# Changing a nanobody against the Tn916 excisionase

The target is the excisionase from transposon Tn916: MTYPKKVMSLKELAEYTGLPKKYFIEAYRSQDNNFAWKMNPGASNSKIMFDTEEFDAWRLRKLKAEVSAMRRRGCGVA

The starting binder is this nanobody, numbered sequentially along its chain: QVQLVESGGGSVQPGESLRLSCQASGRSISGFNMAWYRQAPGKQRELVARITTSGGTYYGDSAWGRFTISRDNTRNTVYLQMTSLNVEDTAVYYCNGIDVSGSPGHSYQQYWGRGTQVTVSS

Computed backbone of the complex, before any changes:
């Protein structure tokens, strides 16, 4: 996916993609989050920033994991 | 199991430079995204600079144009070169590391150093 900036806030991403803020909050909270960080750790109102390249890589890894799980169930698709 | 120890802090006058170092031990930082944060008295801890495993950098507004983050994976060290220091840069500076290597057991764990004091005063 092509993003207008290399680093975008959660708010900017929600506006740009049209996806709900909840989607990005859940991505931030994932155990394998290597793409998002708080600007002010410990603050309740901290902005959450995303590295868009790392975020897309993370999304692709999740998709590949889903496809691999389908193949292990014997769906017949390589 | 990973320890981060900051050094290079001290007292300087406005306009001077300092170089902070963050020495990691326990594991190689080659698989870590590293960052410097700072906290001034009465203020929230804020991002100063971030560097990824691939060398990509991001700077907070307070550091723009004056500070440079770098890493030396062979020395297991992250640096913050600070120039044109002013009084508002007075803070405790913290090294931060996030394990993104995918190591078994505790992937994506976050580590903090105890901080090093930087004081800028005339």
């Amino acid at each position: 996916m092509t993003y207008p900036k290399k680093v975008m806030s959660l708010k900017e991403l929600a506006e740009y993609t049209g996806l709900p803020k909840k989607y990005f909050i859940e991505a931030y909270r994932s155990q394998d989050n290597n793409f998002a960080w708080k600007m002010n750790p410990g603050a309740s109102n901290s902005k959450i920033m995303f590295d868009t390249e790392e975020f897309d890589a993370w999304r692709l890894r999740k998709l590949k994991a889903e496809v691999s799980a389908m193949r292990r169930r014997g769906c017949g698709v390589a | 199991q990973v320890q981060l120890v900051e050094s290079g802090g001290g007292s300087v006058q406005p306009g001077e430079s300092l170089r902070l170092s963050c020495q990691a031990s326990g594991r190689s930082i080659s698989g870590f995204n590293m960052a410097w944060y700072r906290q001034a008295p009465g203020k929230q801890r804020e991002l100063v600079a971030r560097i990824t495993t691939s060398g990509g950098t991001y700077y907070g507004d307070s550091a723009w144009g004056r500070f440079t983050i770098s890493r030396d994976n062979t020395r297991n060290t992250v640096y913050l070169q600070m120039t044109s220091l002013n009084v508002e840069d007075t803070a405790v500076y913290y090294c931060n590391g996030i394990d993104v290597s995918g190591s078994p057991g505790h992937s994506y764990q976050q580590y903090w150093g105890r901080g090093t004091q930087v004081t800028v005063s005339s």

All structures and effects on binding here are computed predictions, not measurements.

## Mutant 1: His106Ser and Tyr108Pro

The mutant with His106Ser and Tyr108Pro shows a loss of predicted affinity. Both changes lie in the binder's CDR3, where His106 has no lasting contact and Tyr108 rests against target Gln31, Asp32, Asn33 and Asn34. The mutant cannot be placed reliably on the target, and neither change can be blamed separately. The starting design remains the running best.

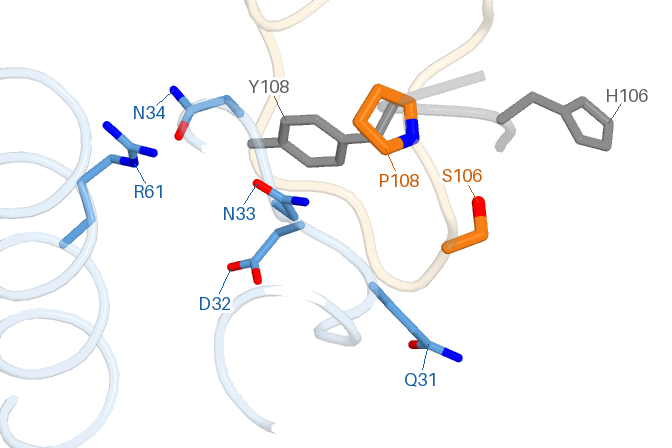
His106Ser and Tyr108Pro near target Gln31 to Asn34 and Arg61, with old side chains gray, new ones orange and target residues blue. Each close-up shows one of several predicted models, with close polar atoms joined by dashes; only those that persist from model to model count as bonds in the text.

## Mutant 2: Thr52Ser and Thr53Asn

Predicted affinity following Thr52Ser and Thr53Asn turns out much higher. Neither CDR2 threonine engages the target steadily, whereas Ser52 hydrogen-bonds to target Glu54, and Asn53 both packs against and hydrogen-bonds to target Asn34.

Nearby, binder Arg50 gains a salt bridge to Glu54, and binder Asn33 gains packing on Asn34 and a hydrogen bond to the backbone of the target's own Asn33. This polar network plausibly outweighs the packing that binder Tyr108 loses on target Asp32 and Asn34. Both changes enter the running best.

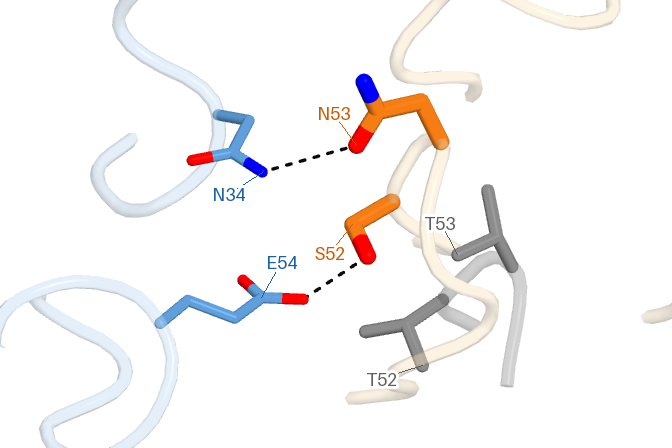
Thr52Ser and Thr53Asn with target Asn34 and Glu54.

## Mutant 3: Asn33Gln and Tyr58Lys

Carrying Asn33Gln and Tyr58Lys, the binder is expected to attach far less firmly than the running best. Binder Asn33, in CDR1, holds target Asn33 and Asn34, while Tyr58, in CDR2, covers target Val7, Trp37 and Met39. No dependable complex emerges. Glutamine may be too long for the first site, or lysine too polar for the second.

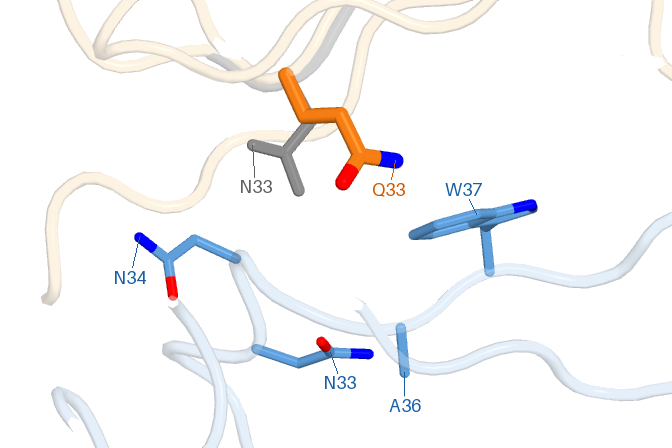
Asn33Gln laid onto the earlier design's pose, with target Asn33, Asn34, Ala36 and Trp37.

## Mutant 4: Tyr58Trp

Tyr58Trp amounts to a large predicted setback. Tryptophan lies against the same target residues as tyrosine, Val7, Trp37 and Met39, so the contacts do not explain the result. The larger ring may fit less comfortably, and aromatic character alone seems insufficient.

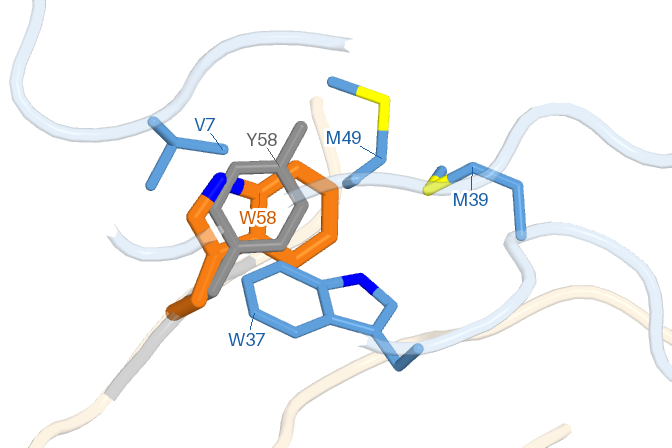
Tyr58Trp with target Val7, Trp37, Met39 and Met49.

## Mutant 5: Arg50Met

The Arg50Met mutant shows a large loss of predicted affinity. In CDR2, Arg50 leans on target Trp37, hydrogen-bonds to the backbone of Asn34 and forms the salt bridge with Glu54. Methionine could imitate the packing but has neither the charge nor the hydrogen-bond donors, which may be why the mutant finds no convincing placement.

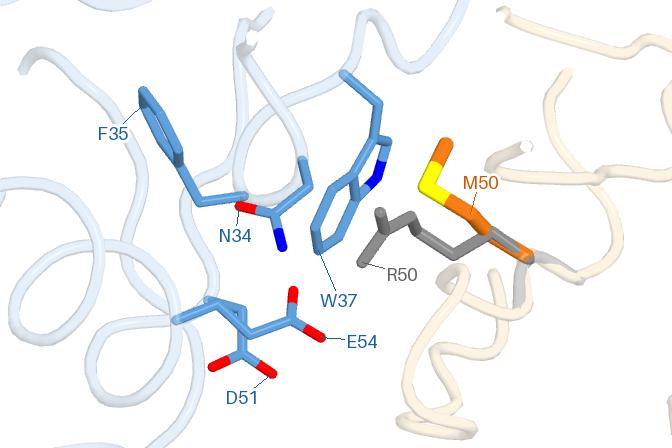
Arg50Met laid onto the earlier design's pose, with target Asn34, Phe35, Trp37, Asp51 and Glu54.

## Mutant 6: Tyr108Pro

Computed affinity following Tyr108Pro turns out higher. In the running best, Tyr108 packs only against target Gln31. Proline meets both Ser30 and Gln31, and binder Ser54 gains a hydrogen bond to target Glu54. The compact, rigid ring may settle CDR3 against this target loop.

The same change is part of the loss in mutant 1, where it comes with His106Ser and the original CDR2, and either difference could matter. Tyr108Pro now joins Thr52Ser and Thr53Asn in the running best.

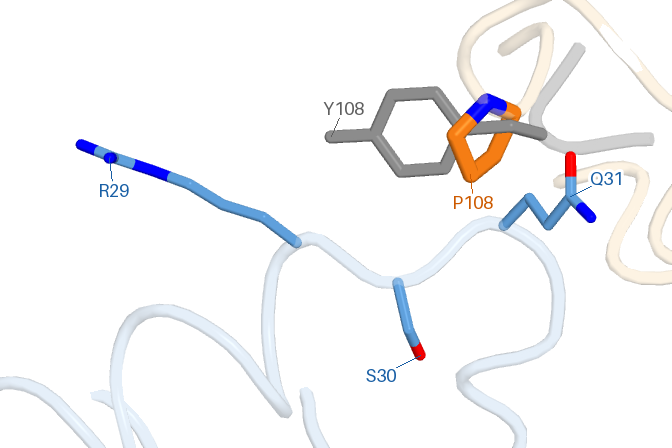
Tyr108Pro with target Arg29, Ser30 and Gln31.

## Mutant 7: Tyr58Leu and Pro104Leu

With Tyr58Leu and Pro104Leu, the binder is predicted to hold the target much less firmly. The mutant's position is too uncertain to assign contacts. Binder Pro104, in CDR3, only grazes target Gln31, so suspicion falls more on position 58, where leucine stays hydrophobic but lacks a flat ring to lay against the target's Trp37 patch. The pair does not isolate that effect.

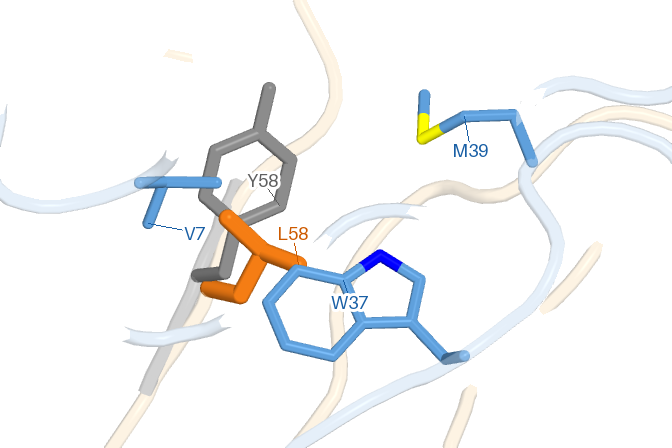
Tyr58Leu laid onto the earlier design's pose, with target Val7, Trp37 and Met39.

## Mutant 8: Pro104His

Pro104His comes out as a roughly neutral change in predicted binding. Proline's glancing touch on target Gln31 gives way to a histidine with no persistent contact, suggesting that this position contributes little. The running best keeps Pro104.

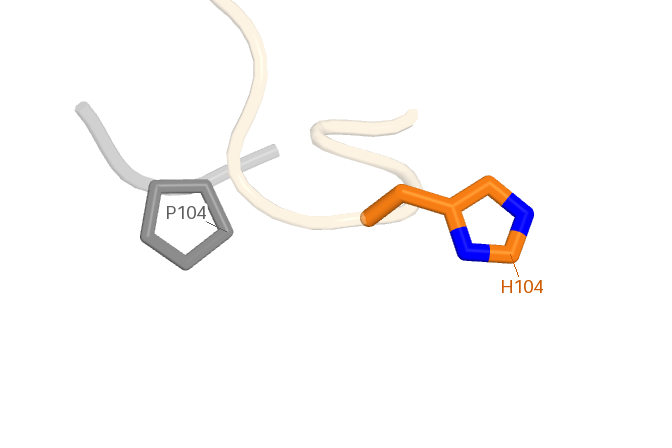
Pro104His with the old binder laid onto the new pose and no target residue close enough to draw.

## Mutant 9: Asn53Thr

The Asn53Thr mutant shows a steep drop in predicted affinity. Restoring the original threonine removes the hydrogen bond and packing with target Asn34, leaving only a faint touch on Glu54. Target Glu54 also loses its salt bridge with binder Arg50 and its hydrogen bond with binder Ser54. This reversal isolates Asn53 as important, and suggests that its hold on Asn34 helps align the rest of CDR2.

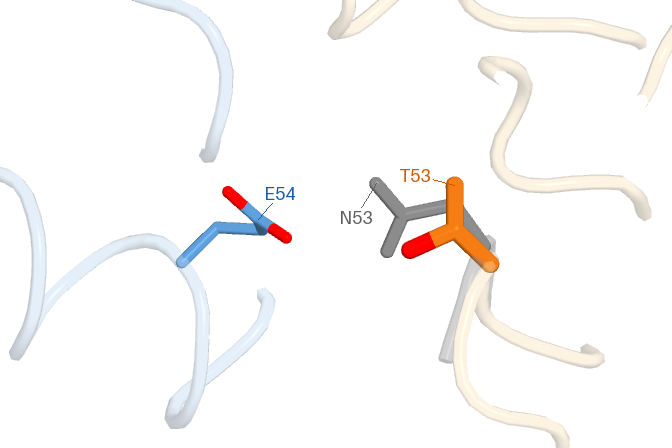
Asn53Thr with target Glu54, the old binder laid onto the new pose.

## Mutant 10: Ser52Asp and Ser103Thr

Modelled affinity after Ser52Asp and Ser103Thr turns out far lower. Binder Ser52 hydrogen-bonds to target Glu54, while Ser103, in CDR3, merely brushes target Gln31. The mutant has no well-defined binding arrangement. Repulsion between aspartate and Glu54 is a reasonable inference, although this pair alone cannot establish it.

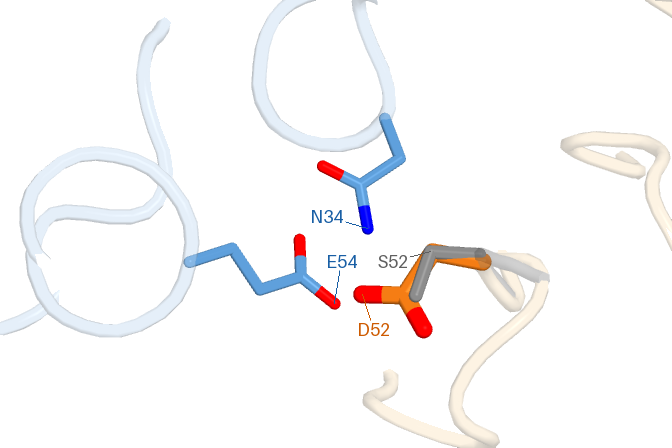
Ser52Asp laid onto the earlier design's pose, with target Asn34 and Glu54.

## Mutant 11: Tyr58Glu

Carrying Tyr58Glu, the binder is expected to attach much more weakly. The ring covering target Val7, Trp37 and Met39 is replaced by a carboxylate, and no trustworthy complex results. Burying a charge on a nonpolar patch is generally costly. Since tryptophan also fares badly here, the site probably selects for shape as well as hydrophobicity.

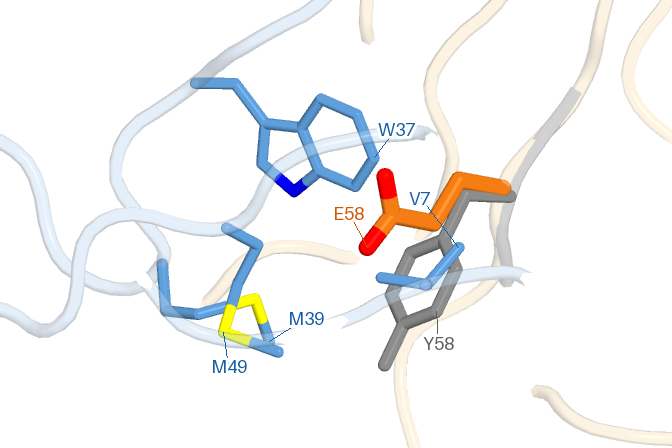
Tyr58Glu laid onto the earlier design's pose, with target Val7, Trp37, Met39 and Met49.

## Mutant 12: Ser52Lys and Ser103Trp

Together, Ser52Lys and Ser103Trp are a major predicted setback. Lys52 trades serine's hydrogen bond for salt bridges with target Asp51 and Glu54. Where Ser103 hardly reaches target Gln31, Trp103 hydrogen-bonds to the backbone of target Asp32 and packs against target Asp32, Asn34, Trp58 and Arg61.

The binder also shifts. Its Ser107 and Pro108 gain contacts, but its Asn33 lets go of target Asn33 and Asn34, and its Arg50 loses the bond to the Asn34 backbone. The new contacts apparently do not repay the disruption of the established ones.

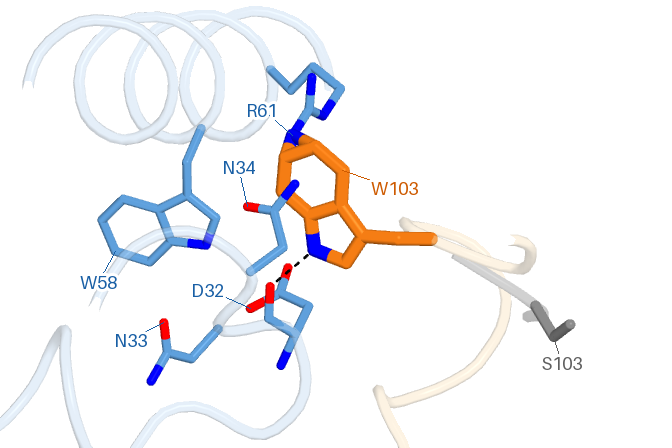
Ser103Trp with target Asp32, Asn33, Asn34, Trp58 and Arg61, the old binder laid onto the new pose.

## Mutant 13: Ser52Asp

The Ser52Asp mutant shows a large loss of predicted affinity. The hydroxyl that bonds to target Glu54 gives way to a negative charge, and the binder again cannot be placed with confidence. Aspartate is therefore damaging even without Ser103Thr. Given that the lysine-bearing mutant also loses, a small neutral side chain probably suits this position.

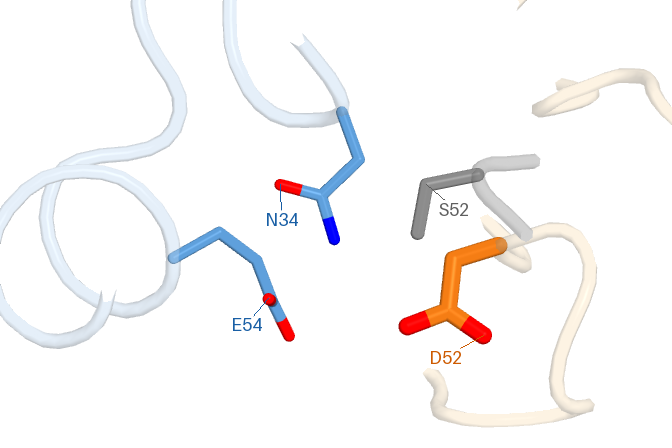
Ser52Asp with target Asn34 and Glu54.

## Mutant 14: Asn53Thr and Gly102Arg

Predicted affinity following Asn53Thr and Gly102Arg turns out much lower. Binder Asn53 holds target Asn34, while Gly102, in CDR3, skims target Gln31 and Asp32. The new contacts cannot be read because the modelled complex is unreliable. Asn53Thr is already very costly alone, so the effect of arginine remains unknown.

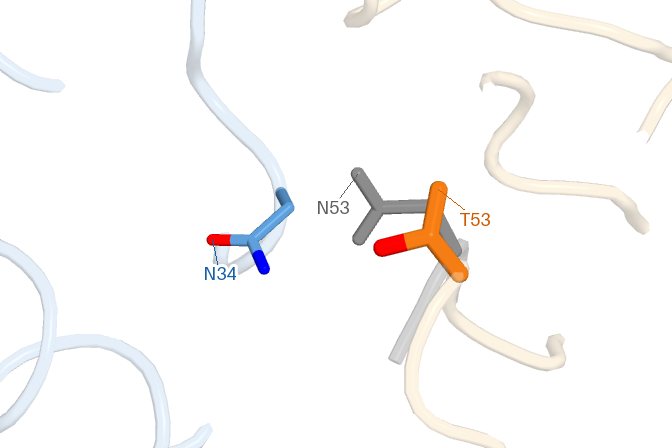
Asn53Thr laid onto the earlier design's pose, with target Asn34.

## Mutant 15: Arg50Val and Val100Tyr

With Arg50Val and Val100Tyr, the binder is predicted to attach far less firmly. No clear bound arrangement appears. Valine cannot reproduce the polar links from Arg50 to target Asn34 and Glu54. In CDR3, Val100 nestles against target Asp32, Asn33 and Asn34, where tyrosine might be too bulky. Judging from Arg50Met, losing arginine could be explanation enough.

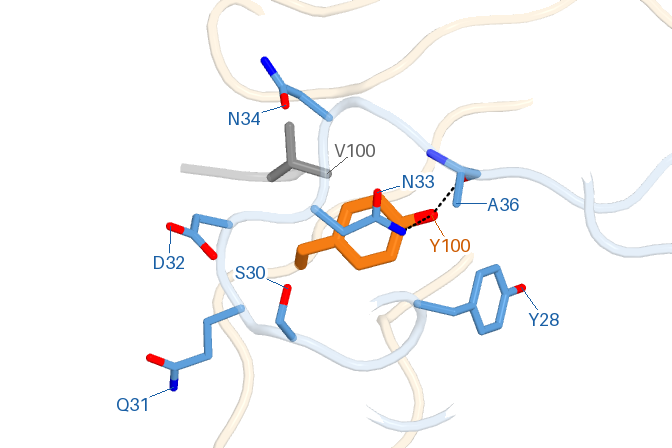
Val100Tyr with target Tyr28, Ser30 to Asn34, and Ala36.

## Mutant 16: Asn53Ser and Ser107Asp

Asn53Ser with Ser107Asp amounts to a predicted setback. The shorter Ser53 scarcely reaches target Asn34, and binder Asn33 stops packing there. Binder Ser54 switches its hydrogen bond from target Glu54 to Asn34, perhaps compensating in part. In CDR3, Asp107 adds only a marginal touch on target Gln31, where serine has no stable contact.

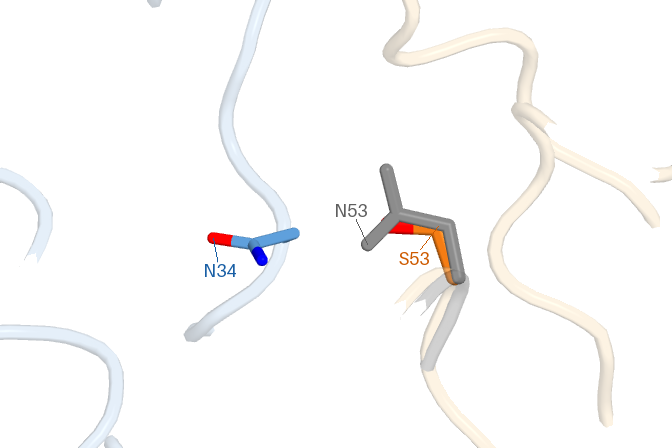
Asn53Ser with target Asn34.

## Mutant 17: Asn53Thr and Gly102Asn

The mutant with Asn53Thr and Gly102Asn shows a large fall in predicted affinity. Thr53 keeps only a trace of asparagine's contact with target Asn34, and the salt bridge from binder Arg50 to target Glu54 disappears, as in mutant 9. Asn102, like glycine, just brushes target Gln31 and offers no evident rescue.

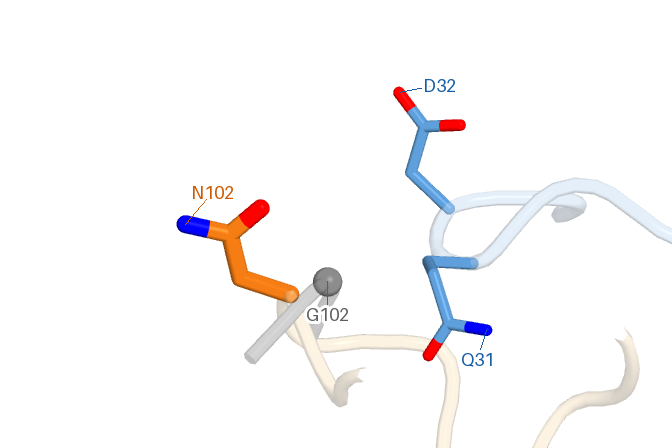
Gly102Asn with target Gln31 and Asp32.

## What the target wants from a binder

The overall best is mutant 6, carrying Thr52Ser, Thr53Asn and Tyr108Pro. Its interface is modelled with confidence, and its predicted binding is far better than that of the starting design.

Its sequence is: QVQLVESGGGSVQPGESLRLSCQASGRSISGFNMAWYRQAPGKQRELVARISNSGGTYYGDSAWGRFTISRDNTRNTVYLQMTSLNVEDTAVYYCNGIDVSGSPGHSPQQYWGRGTQVTVSS

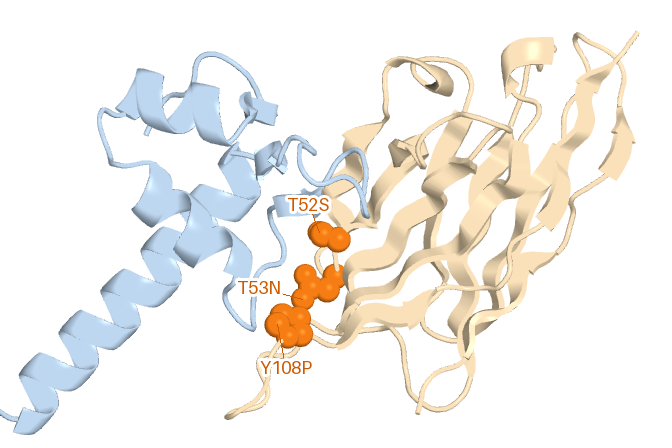
The whole final complex, with the target pale blue, the binder pale orange and the side chains from Thr52Ser, Thr53Asn and Tyr108Pro as orange spheres.

The predictions favor a polar CDR2 network around target Asn34 and Glu54. On the binder, this means arginine at 50 for charge and packing, a small neutral hydroxyl at 52, and asparagine's amide at 53, supported by Asn33, Ser54 and the backbone of Gly56. They also favor tyrosine at 58 over the hydrophobic patch of target Val7, Trp37 and Met39. With this CDR2, proline is preferred to tyrosine at 108, joining binder Val100 along the target loop from Ser30 to Asn34.

The binder's framework residues Tyr37, Arg45, Leu47 and Trp112 hold the target stretch from Trp37 to Pro41 through packing and backbone hydrogen bonds, though no mutant tests alternatives there.

The predictions argue against an acid at binder position 52, threonine at 53, a nonpolar substitute for Arg50, and a charged or bulkier residue at 58. They favor preserving the network around target Asn34 and Glu54 over adding contacts at its expense.